# An antibody Fv against the helical face of a DinB-like protein

The binder covers a mostly helical surface of a DinB-like domain-containing protein from Bacteroidota, reaching across to nearby loops and a short piece of strand. It is an antibody Fv, with one heavy-chain and one light-chain variable domain. Every structure and binding effect described here comes from computation, and none has been measured.

Target sequence: MNKNEIITNLNTEHSAFWDTAIHLPNVNLSINGKWSVTQNVEHINIALSRVNNYLALPKSTIKSNFGLSERASTSNETVIKMFKNALKNGAKAMGLFIPELDLNANIDVLVNQGKGLLEELISNLQNWSEEEFEIYNCPHPVLGKFTVREILYFTIYHVQHHNETIKKMM

Starting Fv: VH: QVQLVQSGAEVKKPGSSVKVSCKTSGGSIDRVWINWVRQAPGQGPEWMGRVYLSHGFKNYAQKFQGRITITADKSTSTAYMELSSLTSEDTAIYYCAREDRVNSAGLFNYWGQGTLVTVSS VL: QSVLTQPPSASGTPGQRVTISCSGSSSNIGGHLINWYQHLPGTAPKLLMSSDGKRASGVPARFSGSKSGTSASLAISGLRSEDEADYYCASFDFFSLTSVFGGGTKLTVL

Folding the sequences together gives this model.
């Protein structure tokens, strides 16, 4: 996917996730140790914030701390397969990416925060060329070193994955 | 010019709460994060948490999780930090610091004057 | 305790070069952004250096920063009496989305 297609999919998939979340009942209910709807929304907000922090870095800082990619980006389908294989092998959210259970969480506030974080992400992409999506390493805590394009593929699929998770709570 | 102005010094009893304000002016509030950092006597600075001023998204240092609440009021360009269950170990100068997101993630460009919070019985 | 380790003090005479170290684990420094702050008594802290070695606006060129492996350094060449201050390294952890400060170094100009 090119930059414009990535932006379109980011908007479409996050909007679908938020639309699902605001129409579910009992959004703070956690059953059998599974995350609540609001916990899923908070987890996505944490993930978006991490991507934003990376995209806002000076390119020289990225190069010095994470290096340059030695390979071209793999396909969107391959990134999805890598994530699915990690989940199959027991990968779970890491420490600070685990959302707190808050029985008084407001789903509309959390969704509004998510919309702001996605707006920031898309705005940050204005400072990134198609070529730069291939050049820089972006570390993923579970999957290792990705290109920026691959992190964006992951970000699109990650919200789709959590949308399917909360749909099972209907 | 960008400024951060904090609320005045406070004296608190153990077990109570304190709420410190931080108003920013002299710049755009778009993509501004307000960070809270404290420094106790004889100790180094300690990052407590941050809040995205426009939307209220926040995260906290693990040490303060459960005692800290950081909020934002976009309409007044003000962030708040509330720390509960105070002990004498919470006696410190509390700073707010502004993080302007572009090319500055994790960089505290502008600081408030500090707020002394004294916890004594 | 601080995750970043700094010497508690450093000293030099005017005109000398002084280096202040900041040490961490590979999980702290190797994947983190390291920044430097100056703190004069009675004032708010001031940003000196970003992790790419760029000086903040108004910081003299005699201040420089470097990072290697699990360590970072702030160097002050041509030391002046006005450089007497506390100096802090700080890191931004990309995975935890948190910031951590070193314990600080009190610089004395003899």

Residues are numbered sequentially along each chain, without a standard antibody scheme. Each mutant is built on, and compared with, the baseline: the best design up to that point.

## The light-chain rim and the heavy-chain loops

What happens with light-chain L33→H in CDR-L1 and S51→V in CDR-L2?

Prediction: The modelled interface deteriorates sharply. Light-chain L33 rests against target L57 and T61, which the more polar histidine only grazes. V51 trades serine's faint contact with target T61 for packing against P58, while light-chain F94 and F95 lose target F66 and P139, respectively. Giving up a leucine-to-leucine contact is a plausible cost, though the two edits cannot be separated.

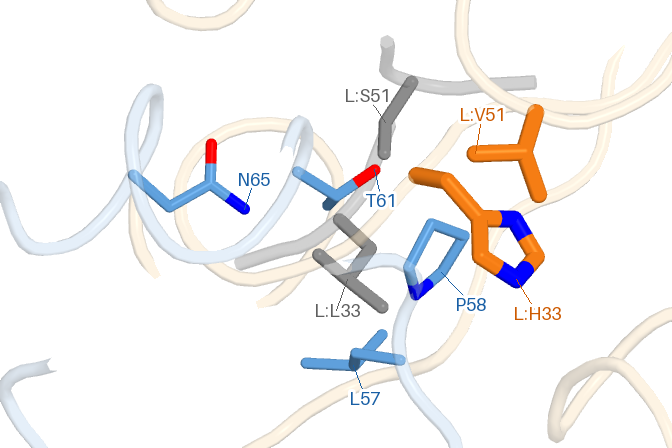
Light-chain L33→H and S51→V beside target L57, P58, T61 and N65, with old side chains in gray, new ones in orange and target residues in blue. Dashes in these pictures mark polar contacts in a single prediction; the discussion ignores those that don't recur across predictions.

How does the Fv respond to heavy-chain Y52→R in CDR-H2 with N103→F in CDR-H3?

Prediction: This mutant is expected to be a much weaker binder, and it cannot be placed reliably on the target. In the baseline, heavy-chain Y52 lightly brushes target L117 and E120, and heavy-chain N103 makes a backbone-to-backbone hydrogen bond with target A56. An arginine near a glutamate looks attractive, but opposite charges help only if the geometry fits. Either edit could be responsible.

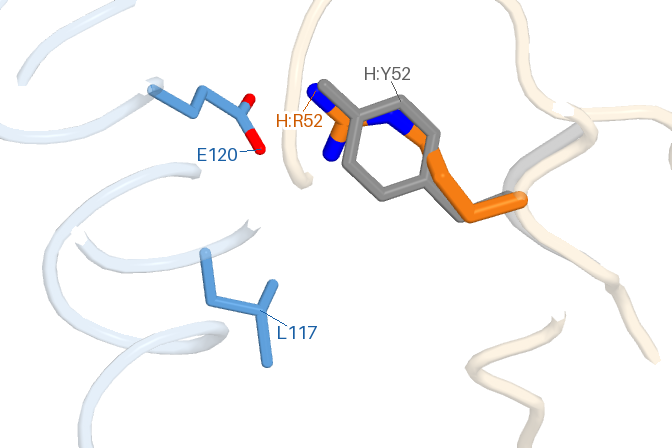
Heavy-chain Y52→R near target L117 and E120, with the mutant laid onto the baseline pose.

What follows from heavy-chain H55→N and F57→K, both in CDR-H2?

Prediction: Predicted affinity falls steeply, and no dependable pose emerges. Heavy-chain H55 lies against target Q113 and G116, while heavy-chain F57 spreads over target N45, I46, S49, Q113 and L117. A flexible, charged lysine is probably a poor substitute for a ring covering isoleucine and leucine, although the smaller residue at 55 may also contribute.

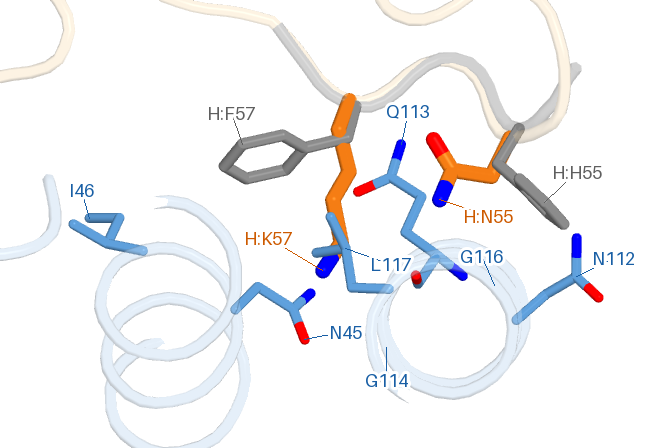
Heavy-chain F57→K and H55→N, laid onto the baseline pose, near target N45, I46, Q113, G116 and L117.

What is the effect of heavy-chain R101→G and G106→K in CDR-H3?

Prediction: The pair is predicted to destabilize the complex severely, leaving its arrangement uncertain. Heavy-chain R101 only skims target A56, E120 and N124, and G106 has no lasting contact, so direct interactions explain little. Glycine allows backbone angles that other residues resist, and removing one while adding another may reshape the loop.

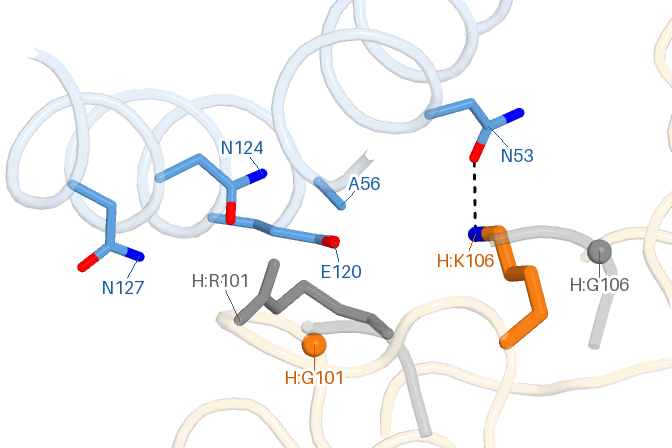
Heavy-chain R101→G and G106→K, shown with target N53, A56, E120 and N124.

## The middle of the helical face

How does the complex fare with heavy-chain W33→Y in CDR-H1 and R101→L in CDR-H3?

Prediction: The modelled interface improves greatly. Where heavy-chain W33 merely brushes target S49 and E120, Y33 forms a hydrogen bond to S49. L101, like the arginine before it, makes only light contact, now with target N53, A56 and E120.

Other heavy-chain residues engage as well: R50 hydrogen-bonds to target N53, Y52 hydrogen-bonds to target E120, and H55 reaches target L117. The smaller side chains may let the heavy chain settle against these polar groups, but the credit belongs to the pair. Both edits enter the baseline.

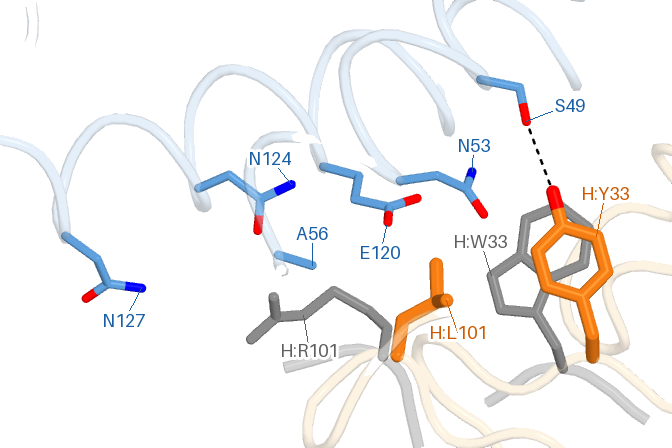
Heavy-chain W33→Y and R101→L beside target S49, N53, A56 and E120.

What comes of heavy-chain F57→P in CDR-H2 with light-chain F92→I in CDR-L3?

Prediction: These edits are predicted to weaken binding drastically, and the model finds no convincing placement. They remove both the heavy-chain ring covering the patch around target I46 and L117 and the light-chain ring lying against target N53. Proline also restricts the backbone. As with lysine, the result suggests that heavy-chain position 57 suits a broad nonpolar side chain, though again a second edit clouds the inference.

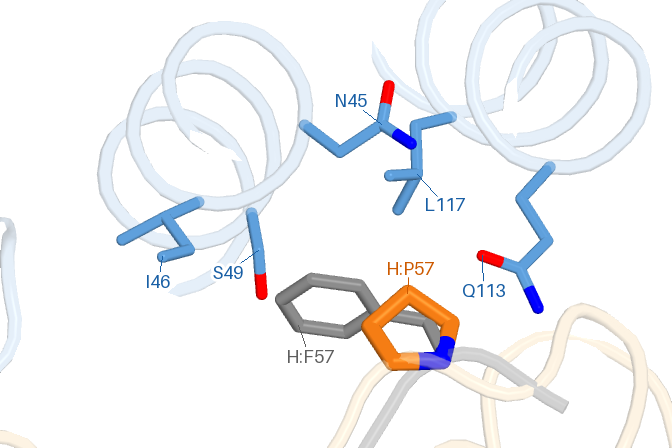
Heavy-chain F57→P near target N45, I46, S49, Q113 and L117.

What does heavy-chain R50→F, in CDR-H2, do on its own?

Prediction: Predicted affinity falls a long way. The arginine hydrogen-bonds to target N53, whereas phenylalanine keeps no consistent contact with the target. Its ring has no donor to offer the asparagine, which probably accounts for much of the loss.

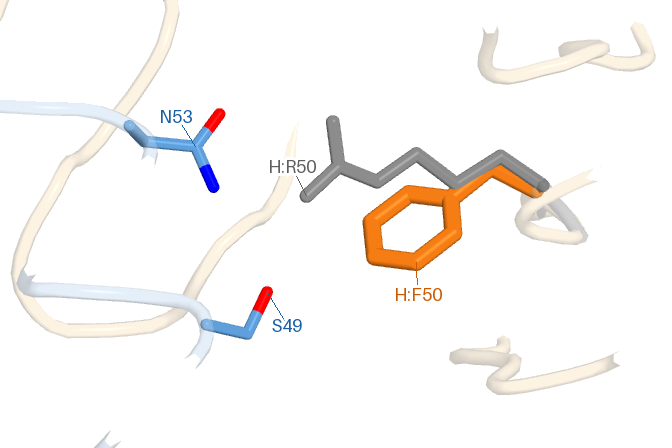
Heavy-chain R50→F beside target S49 and N53.

And what about heavy-chain R50→G?

Prediction: The mutant is expected to be a far weaker binder, with no well-defined pose. Glycine leaves no side chain to reach target N53. Since both a bulky ring and a minimal residue fare badly, this position appears to need arginine's combination of length and hydrogen bonding.

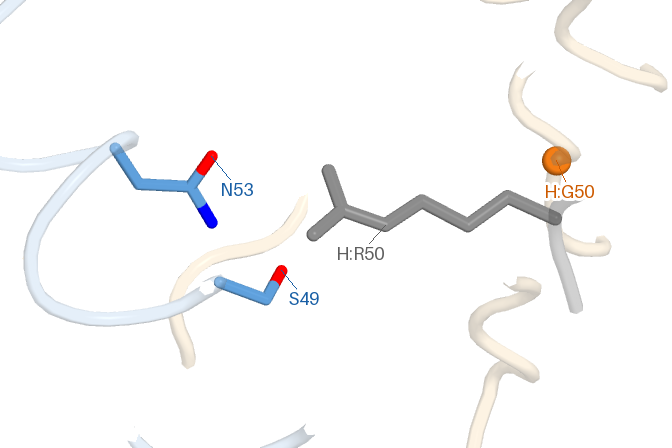
Heavy-chain R50→G beside target S49 and N53.

## The flanks of the site

How does heavy-chain R31→I, in CDR-H1, affect the complex?

Prediction: The edit is predicted to destabilize it substantially. In the current baseline, heavy-chain R31 hydrogen-bonds to target N124, while isoleucine instead leans against target E120. Heavy-chain H55 also loses target L117, and light-chain F94 shifts from target L57 and F66 to target R50 and P139. This polar stretch of helix seems to prefer a long hydrogen-bond donor, whose loss may unsettle distant contacts.

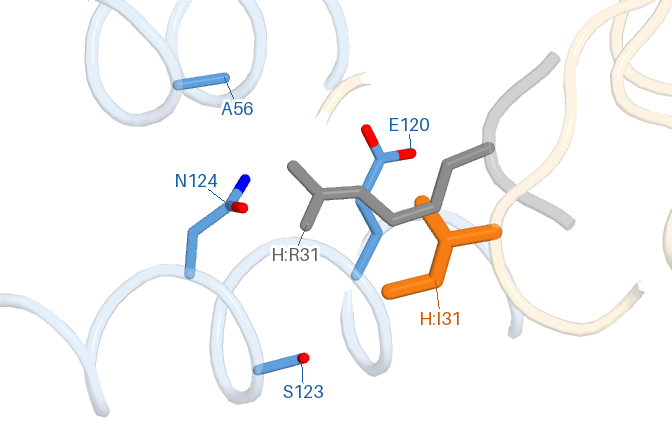
Heavy-chain R31→I near target E120, S123 and N124.

What results from heavy-chain L101→A in CDR-H3 with light-chain F95→H in CDR-L3?

Prediction: The modelled interface deteriorates. Light-chain F95 lies against target P139 and P141, but histidine leaves them and only grazes target R50 and L96. The pose shifts, and heavy-chain A101 now presses against target E120.

Heavy-chain Y33 switches its hydrogen bond from target S49 to E120, and the bonds from heavy-chain R31 to target N124 and heavy-chain R50 to target N53 disappear. The new contacts apparently do not make up for the old, and either edit could drive the shift.

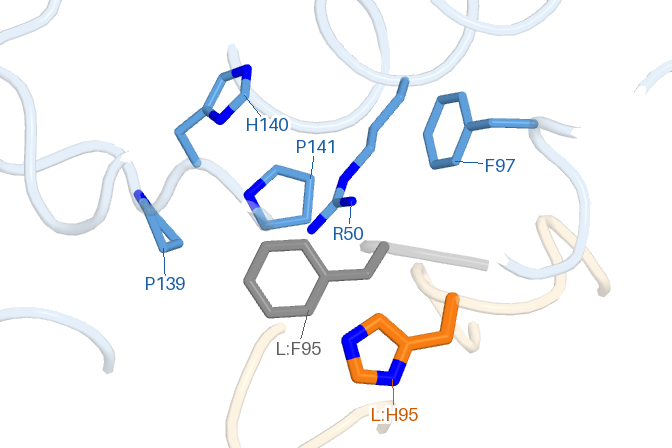
Light-chain F95→H, shown with target R50, P139, H140 and P141.

What happens when light-chain F95→N is the only edit?

Prediction: It is predicted to weaken binding markedly. Asparagine loses target P139 and P141, making just a faint contact with target R50. Light-chain H32 and L33 pick up target L57 and P58, respectively, but heavy-chain Y33, R50 and Y52 lose their hydrogen bonds. Aromatic rings stack well against proline, and the phenylalanine may help hold the whole Fv in register. Neither polar replacement, even aromatic histidine, keeps that contact.

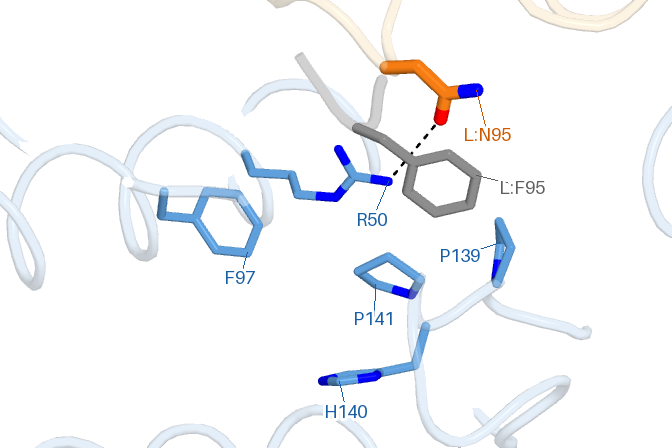
Light-chain F95→N, shown with target R50, P139, H140 and P141.

## CDR-L1 and the heavy-chain loops

What is the effect of light-chain N28→K in CDR-L1?

Prediction: Predicted affinity rises. Neither asparagine nor lysine makes a persistent contact with the target, so the contacts do not explain the gain. An effect on loop shape or overall charge is possible but unproven. Light-chain K28 joins the baseline.

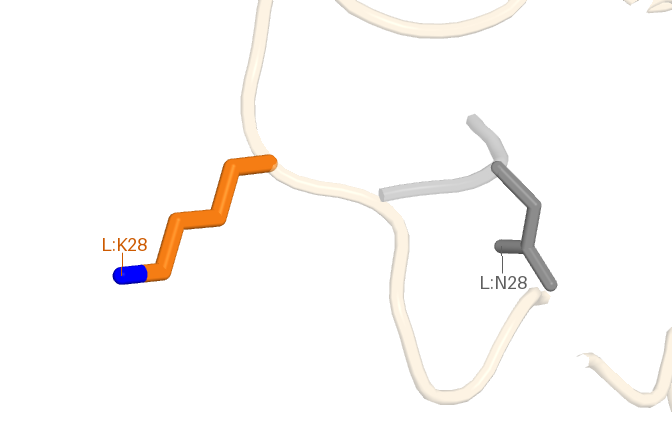
Light-chain N28→K, with the old binder laid onto the new pose and no target residue close enough to draw.

How does the Fv fare with heavy-chain Y33→W in CDR-H1 and L107→A in CDR-H3?

Prediction: This mutant is expected to be a much weaker binder. Restoring tryptophan replaces the hydrogen bond to target S49 with glancing contacts to S49 and N53. Heavy-chain position 107 stays clear of the target with either residue, though leucine may support the loop.

Heavy-chain L101 gains packing against target A56, but heavy-chain H55 loses target L117, heavy-chain A105 loses target N53, and light-chain D52 loses its hydrogen bond to target T61. The result fits a useful role for the tyrosine hydroxyl without isolating it.

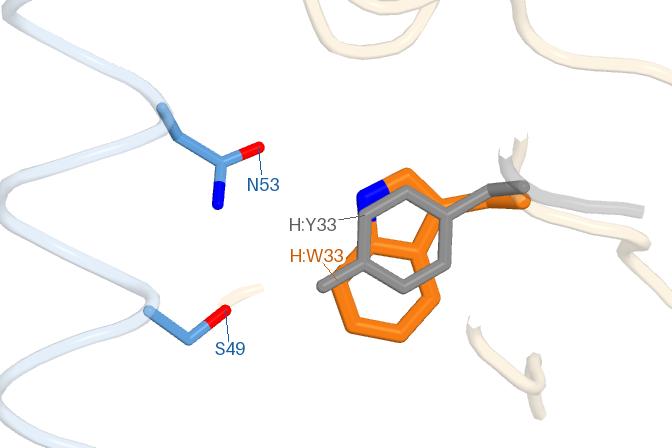
Heavy-chain Y33→W beside target S49 and N53.

What follows from heavy-chain H55→T in CDR-H2 with S104→F in CDR-H3?

Prediction: Predicted affinity falls sharply. Threonine keeps the backbone hydrogen bond and packing with target Q113, but loses histidine's reach to target G116 and L117. Heavy-chain F104 extends serine's contact with target P58 to L57 and T61, while light-chain D52 loses its hold on T61. The added ring may displace that aspartate, so more packing in one place can cost contacts nearby. Neither edit can be blamed alone.

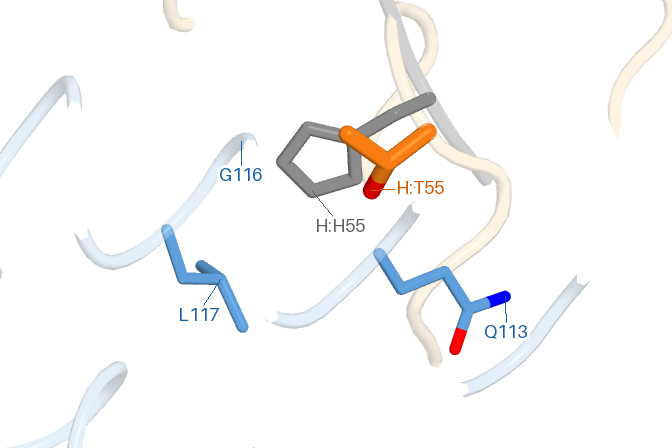
Heavy-chain H55→T beside target Q113, G116 and L117.

## The whole interface

The best design overall carries heavy-chain W33→Y and R101→L plus light-chain N28→K. It is expected to be a much stronger binder than the starting Fv, and its interface is modelled with confidence.

Final Fv: VH: QVQLVQSGAEVKKPGSSVKVSCKTSGGSIDRVYINWVRQAPGQGPEWMGRVYLSHGFKNYAQKFQGRITITADKSTSTAYMELSSLTSEDTAIYYCAREDLVNSAGLFNYWGQGTLVTVSS VL: QSVLTQPPSASGTPGQRVTISCSGSSSKIGGHLINWYQHLPGTAPKLLMSSDGKRASGVPARFSGSKSGTSASLAISGLRSEDEADYYCASFDFFSLTSVFGGGTKLTVL

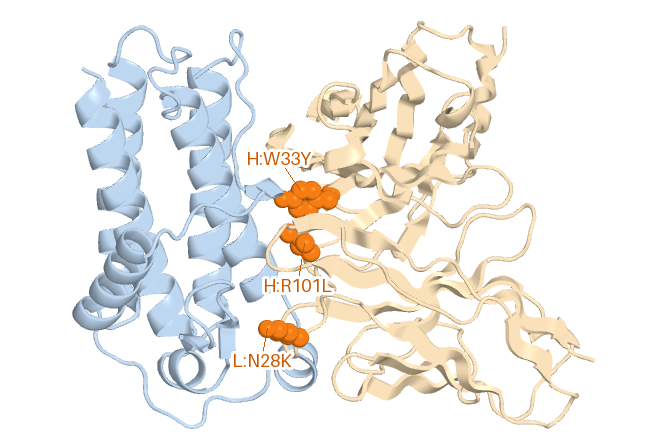
The final complex, with the target in pale blue, the binder in pale orange and side chains that differ from the start as orange spheres.

Along the target's polar helices, the predictions favor well-placed hydrogen-bond donors from the heavy chain: R31 for target S123 and N124, Y33 for target S49, R50 for target N53, and Y52 for target E120. Single edits support the two arginines most directly.

They also favor nonpolar rings on either side: light-chain F95 against target P139, H140 and P141, and, on evidence from paired edits, heavy-chain F57 over target I46 and L117. The best design keeps heavy-chain H55 along target Q113, G116 and L117, light-chain F92 against target N53, and light-chain L33 against target L57. Leucine at heavy-chain 101 is favored together with Y33, and lysine at light-chain 28 is favored for reasons the contacts do not reveal.

The predictions argue against removing the donors at heavy-chain 31 and 50 or making light-chain 95 polar. More tentatively, they discourage lysine or proline at heavy-chain 57, moving glycines within CDR-H3, and adding aromatic bulk at heavy-chain 103 or 104.